The target is a bacterial DUF1203 domain-containing protein.

Target sequence: MITITPVRPDFLAKARQAGLDDQNQPVEHLIAEGGEPCRDTLRRAQPGEKLILGSYCPFSRPGPYKEYGPIFIQAEPADTPPDLTRLPTRASTGPAYLSHMFVLRAYRENETIATAGLVSTDNAQAVLEQFFTDPEVHFVLARFAAYGCYALRLDREITGK

Starting minibinder sequence: GARELLRRLKEARRNGEEGRRLVRSLVSEVRAHPNMSEDLKNRIGDFIFAFVMKPFVEVLKDYDPSDEEAEEILEPLFES

In silico complex, binder last:
């Protein structure tokens, strides 16, 4: 089974409660223009929603592939949680969180890159499953194609339930 | 020193607004500290937030370092 992680809960807490990001810098507060990908909800923002922009690090080890990058989250917890049962490639209204083309980047346990691919909404699941057949692959990051920013994390782990 | 700073952090746990102000102030000082790597600064900043804000943040409820562990994390701020 593949587990989807939108964004670390401790990042959300620090950004919302203390106004600090993963580099412990002040976050930016803004009003959504519409379409901003919110990592807490795995949905695109509607115009007028209050957002936080901050630097996020999805890595836990030092190394040449460790990086920080900008992410949007809702300023307040959303009423509807993200759907973690499938890749967020479809939405009921407006554009999906992951649309058309995006990147899957597979990492080893030491957080070096094992392989990567540019995927479409049609083949993303199959490519993801193929990546996880390689025992060297420990986790996968989905990233937006144009800007390259963090979108979500995927782990092989069996939920056990 | 680290022991005295830890006492301040414990006092700040009593009031969420004062705690948030102290966290932002101290994290700013940590970021400006000479002779520390970015990773060490972030580790200390993460500690300060988690320790002070624990009473007010559900995801931190199990965060419970000993006084000795806390002092060790803070000690680099007082070296050289």
């Amino acid at each position: 089974m593949i587990t989807i992680t939108p964004v670390r809960p401790d990042f959300l807490a620090k950004a919302r409660q203390a106004g600090l990001d993963d580099q412990n810098q002040p976050v930016e507060h803004l009003i959504a223009e519409g379409g901003e990908p919110c990592r807490d909800t795995l949905r695109r923002a509607q115009p007028g929603e209050k957002l936080i922009l901050g630097s996020y690090c999805p890595f836990s080890r030092p190394g040449p592939y460790k990086e920080y990058g900008p992410i949007f989250i809702q300023a307040e917890p959303a009423d509807t949680p993200p759907d973690l049962t499938r890749l967020p490639t479809r939405a009921s209204t407006g554009p999906a969180y992951l649309s058309h083309m995006f990147v899957l980047r597979a990492y080893r346990e030491n957080e070096t890159i094992a392989t990567a691919g540019l995927v479409s909404t049609d083949n993303a699941q199959a490519v993801l499953e193929q990546f996880f057949t390689d025992p060297e692959v420990h986790f996968v990051l989905a990233r937006f194609a144009a800007y390259g920013c963090y979108a979500l994390r995927l782990d092989r782990e069996i939920t056990g339930k | 020193g680290a022991r005295e700073l830890l006492r301040r952090l414990k006092e700040a746990r009593r009031n969420g607004e004062e705690g948030r102000r102290l966290v932002r102030s101290l994290v700013s000082e940590v970021r400006a500290h000479p002779n520390m790597s970015e990773d060490l600064k972030n580790r200390i900043g993460d500690f300060i937030f988690a320790f002070v804000m624990k009473p007010f943040v559900e995801v931190l409820k199990d965060y419970d370092p000993s006084d000795e562990e806390a002092e060790e994390i803070l000690e680099p701020l007082f070296e050289s």

Every structure and every effect on binding described here comes from computation, not from experiment.

The first step makes two edits to the binder, D46S and V59M. Asp46, on helix 3, forms a salt bridge with the target's Lys14 and a hydrogen bond to its Asn24, while the loop residue Val59 rests on its Pro9. The pair leaves a binder predicted to be weaker, so the starting design remains the template for further edits. The variant has no reliable binding pose. Losing the salt bridge is a plausible cost, though the longer methionine may share the blame.

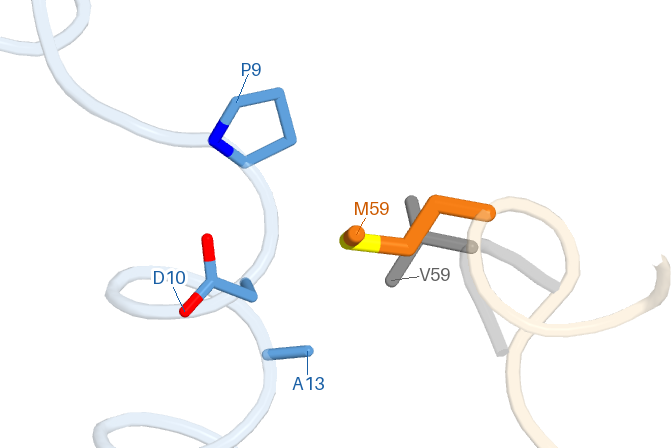
V59M beside the target's Pro9, Asp10 and Ala13, with the old side chain gray, the new one orange and target residues blue. The close-ups each come from a single predicted structure, whose polar contacts are dashed; the text counts only contacts that most of the models share.

The next step combines F49L with V57E. Phe49, on helix 3, lies against the target's Ala13, Lys14 and Ala18, and the loop residue Val57 grazes its Ala13 and Gln17. The computed effect on binding is detrimental, and both edits are dropped. The variant cannot be placed with confidence. Leucine may cover this helical patch less fully than an aromatic ring, or glutamate may sit poorly beside it.

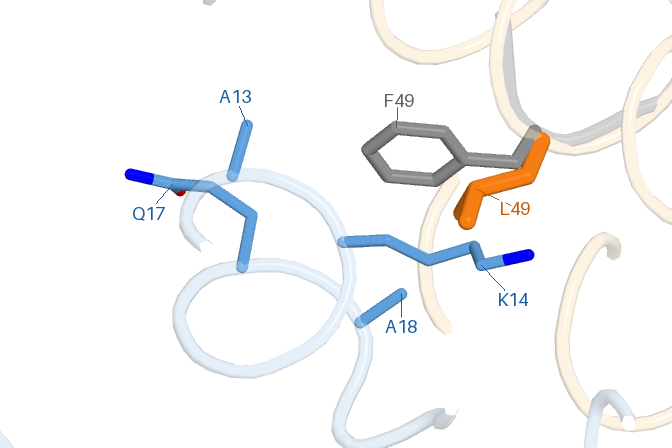
F49L, overlaid on the earlier pose, with the target's Ala13, Lys14, Gln17 and Ala18.

R24Q and V27D both fall on helix 2, where Arg24 brushes the target's Ala18 and Val27 packs against its Leu20 and Asn24. The variant's predicted grip loosens, and the template stands. No dependable pose emerges, but a carboxylate next to a leucine would be costly to strip of water, which may explain part of the loss.

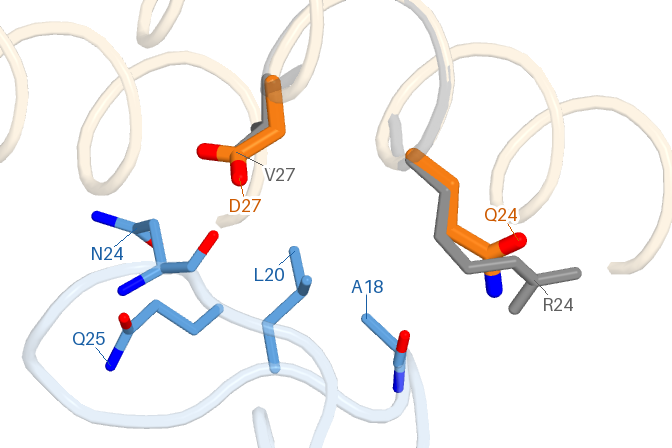
R24Q and V27D, overlaid on the earlier pose, with the target's Ala18, Leu20, Asn24 and Gln25.

G16P and V27S follow on the same helix. Gly16 has no lasting contact, and Val27 still meets the target's Leu20 and Asn24. These edits yield a stronger predicted binder, which becomes the template. Ser27 stays against Leu20 and adds a hydrogen bond to the backbone of Asn24, while the binder's Arg24 settles onto the target's Ala18. A small hydroxyl seems well suited to this loop. Pro16 makes no steady contact, but could contribute by stiffening the binder.

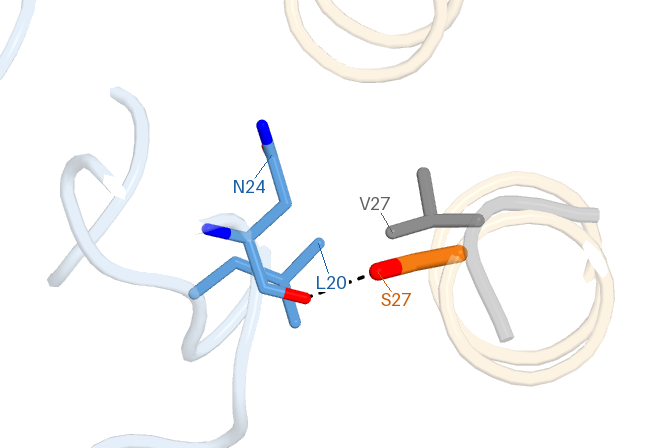
V27S with the target's Leu20 and Asn24.

N42R is made alone, on helix 3. Asn42 touches the target's Gln23, hydrogen-bonds to its Tyr68 and uses its own backbone to bond to the target's Asn24. The modelled effect is favorable, and the edit is kept. Arg42 lies along the target's Asp22 and Tyr68 and hydrogen-bonds to the backbone of its Cys57 and Phe59. This longer reach apparently outweighs the like charges of the target's nearby Arg8 and Lys66. Elsewhere, the binder's Lys41 gains a backbone hydrogen bond to Asn24, Ser27 trades its bond to that residue for packing, and Asp46 comes near the target's similarly charged Asp10.

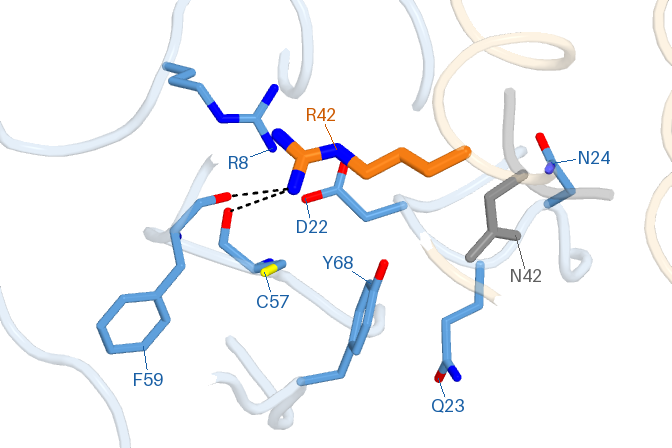
N42R with the target's Arg8, Asp22, Gln23, Asn24, Cys57, Phe59 and Tyr68.

The following step pairs R21E with D39Q. Arg21, on helix 2, has no steady partner, whereas Asp39, on helix 3, forms a salt bridge with the target's Lys66. The predicted grip loosens sharply, and the pair is discarded. Glu21 makes no lasting contact, and Gln39 rests on the target's Pro62 with the bridge gone. The binder's Ser27, Arg31 and Lys41 each lose a contact with the target's Asn24. That wider disruption may explain the result, but it cannot be assigned to either edit.

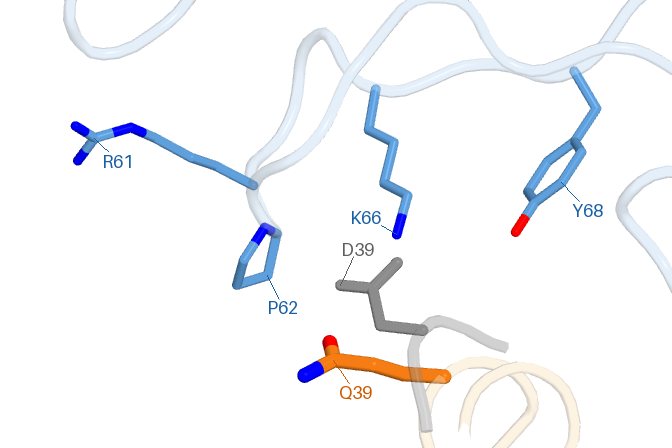
D39Q with the target's Arg61, Pro62, Lys66 and Tyr68.

A32S, on helix 2, and L60F, in a loop, replace two residues that make no sustained contact with the target. They leave a binder computed to be stronger, and both enter the template. Ser32 remains out of contact, but Phe60 now packs against the target's Asp10. The larger ring probably extends the interface, although this step does not separate its effect from that of the serine.

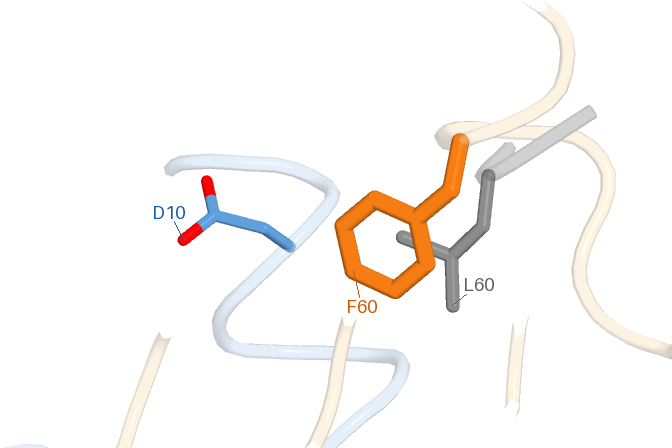
L60F with the target's Asp10.

P16F, R42N and D64S come together. Pro16 and the loop residue Asp64 lack steady contacts, while Arg42 lies on the target's Asp22 and Tyr68 and bonds to the backbone of its Phe59. The predicted effect is strongly detrimental, so the template is unchanged. No convincing pose is found. Giving up the arginine's reach is a likely cost, and the other edits may add to it.

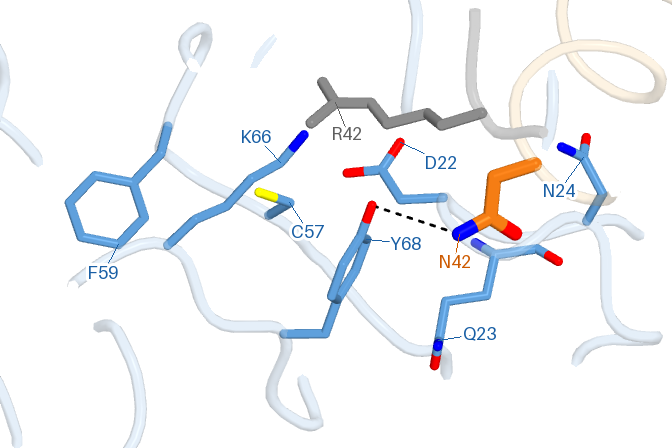
R42N with the target's Asp22, Gln23, Asn24, Cys57, Phe59, Lys66 and Tyr68.

V23W and V30Q enlarge two residues of helix 2. Val23 lightly touches the target's Ala18 and Leu20, and Val30 just reaches its Asn24. The modelled grip loosens greatly, and neither edit survives. With the pose uncertain, the cause is open: there may be too little room for tryptophan, or the valines may support the binder's own fold.

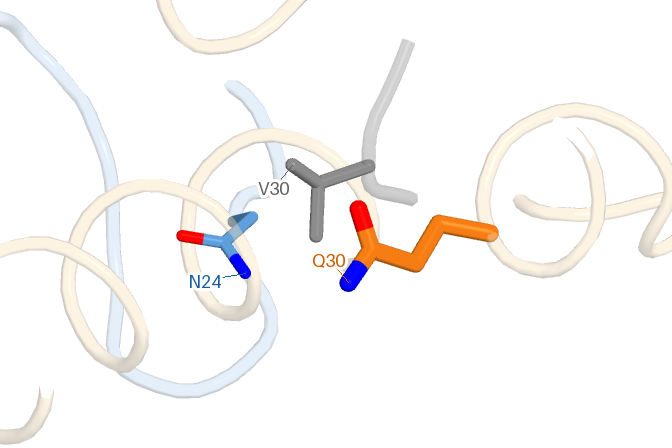
V30Q, overlaid on the earlier pose, with the target's Asn24.

The next step joins R42N, F60L and S80Q. Arg42 engages the target's Asp22, Phe59 and Tyr68, Phe60 meets its Asp10, and the terminal Ser80 has no regular partner. The result is a much weaker predicted binder, which is set aside. Asn42 resumes its contacts with the target's Gln23, Asn24 and Tyr68, but neither Leu60 nor Gln80 holds a contact, and the binder's Ser27 and Lys41 release Asn24. Undoing two edits from earlier gains probably accounts for the loss, in unknown proportions.

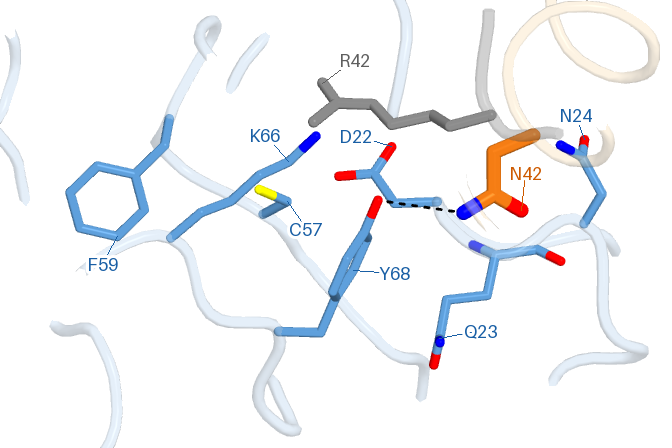
R42N among the target's Asp22, Gln23, Asn24, Cys57, Phe59, Lys66 and Tyr68.

D39Q now appears with V59I and E79A. Asp39 touches the target's Pro62 and forms a salt bridge with its Lys66, Val59 skims its Pro9, Asp10 and Ala13, and Glu79, near the binder's end, has no stable contact. The computed effect is favorable, and all three join the template. Gln39 hydrogen-bonds to the target's Lys66 and to the backbone of its Ser60, Ile59 packs against Pro9 and Asp10, and Ala79 stays unengaged. The binder's Glu38 also comes to rest on the target's Tyr68. These gains may repay the lost salt bridge. Since D39Q also belongs to a losing pair, either its value depends on context or its companions decide the outcome.

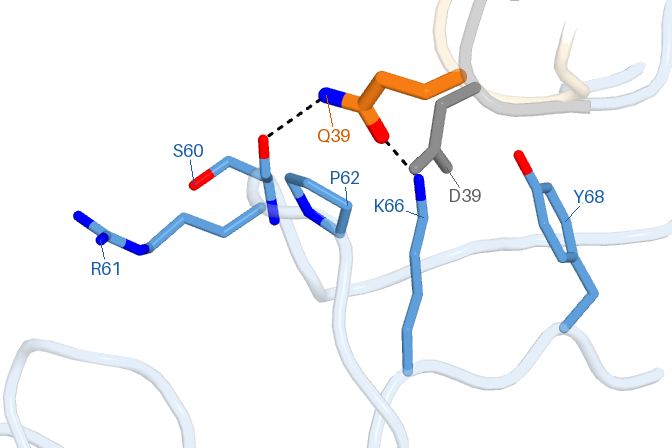
D39Q with the target's Ser60, Arg61, Pro62, Lys66 and Tyr68.

R24W and S27V return to helix 2, where Arg24 now hydrogen-bonds to the backbone of the target's Ala18 and Ser27 sits against its Asn24. The expected grip loosens markedly, and the template is retained. The variant has no well-defined pose. Tryptophan may be unable to reproduce the arginine's bond, and valine restores a branched side chain that may fit less well than serine.

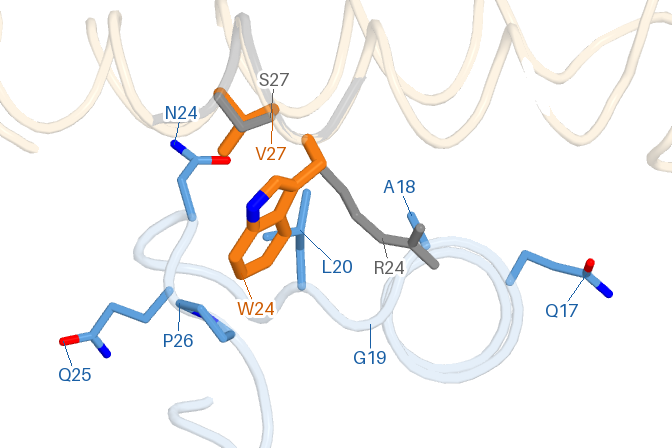
R24W and S27V, overlaid on the earlier pose, with the target's Gln17 to Leu20 and Asn24 to Pro26.

K41D and F60M are tried next. Lys41, on helix 3, bonds through its backbone to the target's Asn24, and Phe60 leans on the target's Asp10. The edits leave a binder predicted to be far weaker, and are not kept. No trustworthy pose is available. A backbone bond needs no particular side chain, so the charge reversal may act indirectly, while flexible methionine may be a poor substitute for the ring.

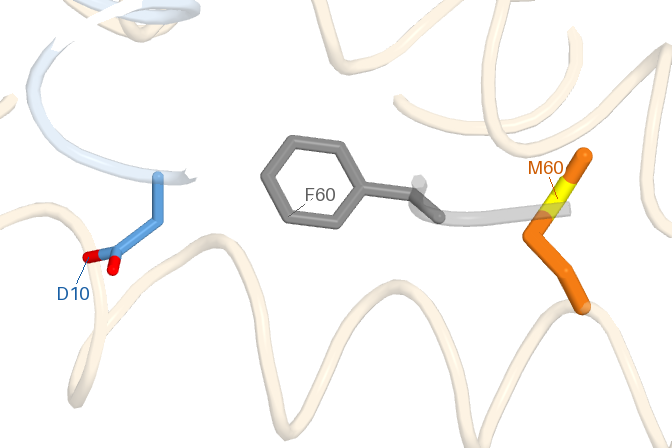
F60M, overlaid on the earlier pose, with the target's Asp10.

S27T adds a single methyl group to the serine lying against the target's Asn24. The modelled effect is severely detrimental, so serine stays. Thr27 touches the target's Leu20 and Asn24, the binder's Arg42 gains a salt bridge with the target's Asp22, and Glu38 loses its packing on the target's Tyr68. These contacts do not readily explain so large a loss. One possibility is that branching here nudges the whole binder out of its preferred position.

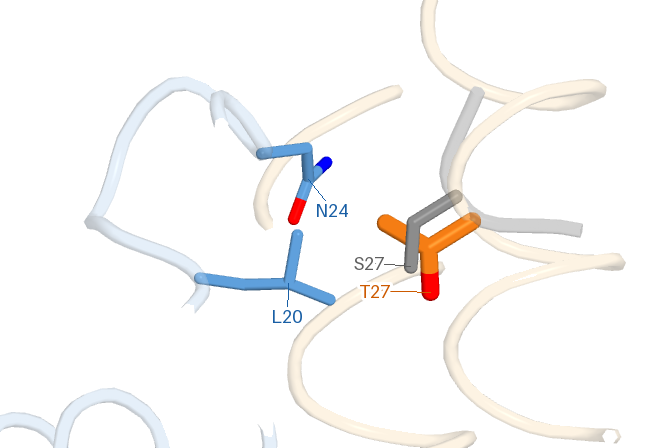
S27T with the target's Leu20 and Asn24.

Another step combines R31H, K41D and G45F. Arg31, on helix 2, bonds to the backbone of the target's Asn24 and packs against that residue and Gln25. On helix 3, the Lys41 backbone also bonds to Asn24, and Gly45 grazes the target's Lys14 and Asn24. The predicted grip loosens greatly, and the edits are rejected. The pose is unresolved, but all three surround one target residue: histidine may fall short, aspartate reverses a charge, and phenylalanine may crowd the site.

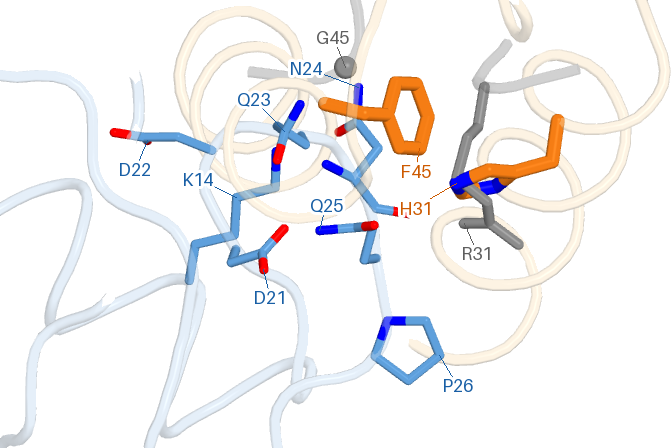
R31H and G45F, overlaid on the earlier pose, with the target's Lys14 and Asp21 to Pro26.

R20K is paired with F49Y. Arg20, on helix 2, lies against the target's Gln17 and bonds to its backbone, while Phe49 covers the target's Ala13, Lys14, Gln17 and Ala18. The pair leaves a far weaker binder by prediction, and is dropped. Again no pose is secure. Lysine lacks arginine's planar array of hydrogen-bond donors, and tyrosine could bury an unpaired hydroxyl, so either edit might be responsible.

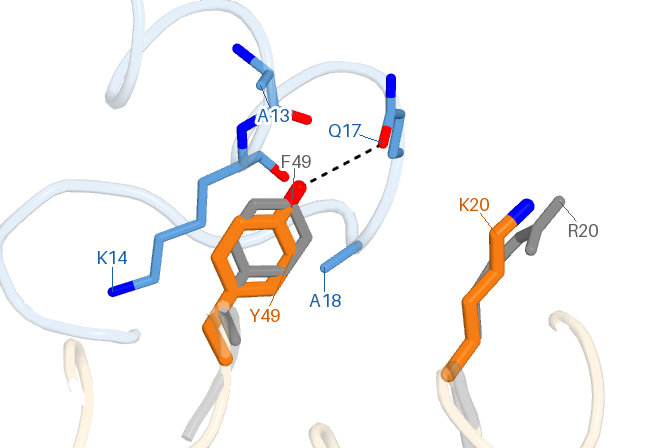
F49Y and R20K with the target's Ala13, Lys14, Gln17 and Ala18.

The best design overall carries G16P, V27S, A32S, D39Q, N42R, V59I, L60F and E79A. It is predicted to bind far better than the starting design, through a confidently modelled interface.

Final sequence: GARELLRRLKEARRNPEEGRRLVRSLSSEVRSHPNMSEQLKRRIGDFIFAFVMKPFVEIFKDYDPSDEEAEEILEPLFAS

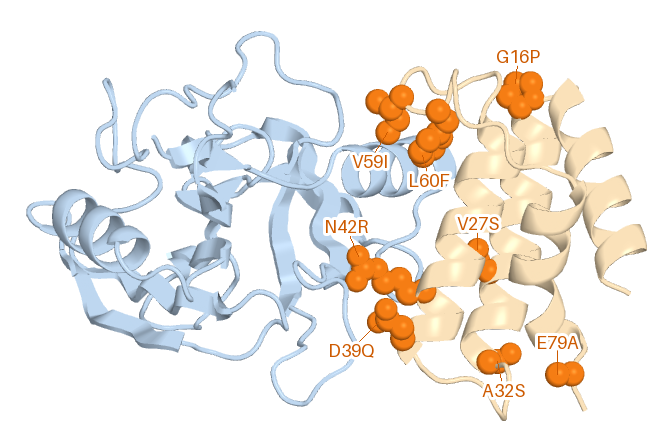
The whole final complex, with the target pale blue, the binder pale orange and side chains that differ from the start as orange spheres.

The predictions favor a binder that offers nonpolar side chains to the target's helical stretch and hydrogen bonds to its loops. The binder's Phe49 covers the target's Ala13, Lys14, Gln17 and Ala18, while Ile59 and Phe60 extend the packing over its Pro9 and Asp10. Around this patch, arginines at binder positions 20 and 24 bond to the target's backbone, and Asp46 pairs with its Lys14.

Among the loops, the target's Asn24 is the hub, met by the binder's Ser27, Arg31 and Lys41 backbone. The binder's Glu38, Gln39 and Arg42 together engage the target's Lys66, Tyr68 and the backbone of its Phe59 and Ser60. The clearest preferences, each isolated by a single edit, are for long arginine over asparagine at binder position 42 and small serine over threonine at 27.

The remaining cautions rest on combined edits and are less certain. In the binder, the predictions disfavor valine or aspartate at 27, added bulk at 23, 30 and 45, new acidic residues at 21, 41 and 57, and replacement of the contacting arginines or phenylalanines, even by close chemical relatives.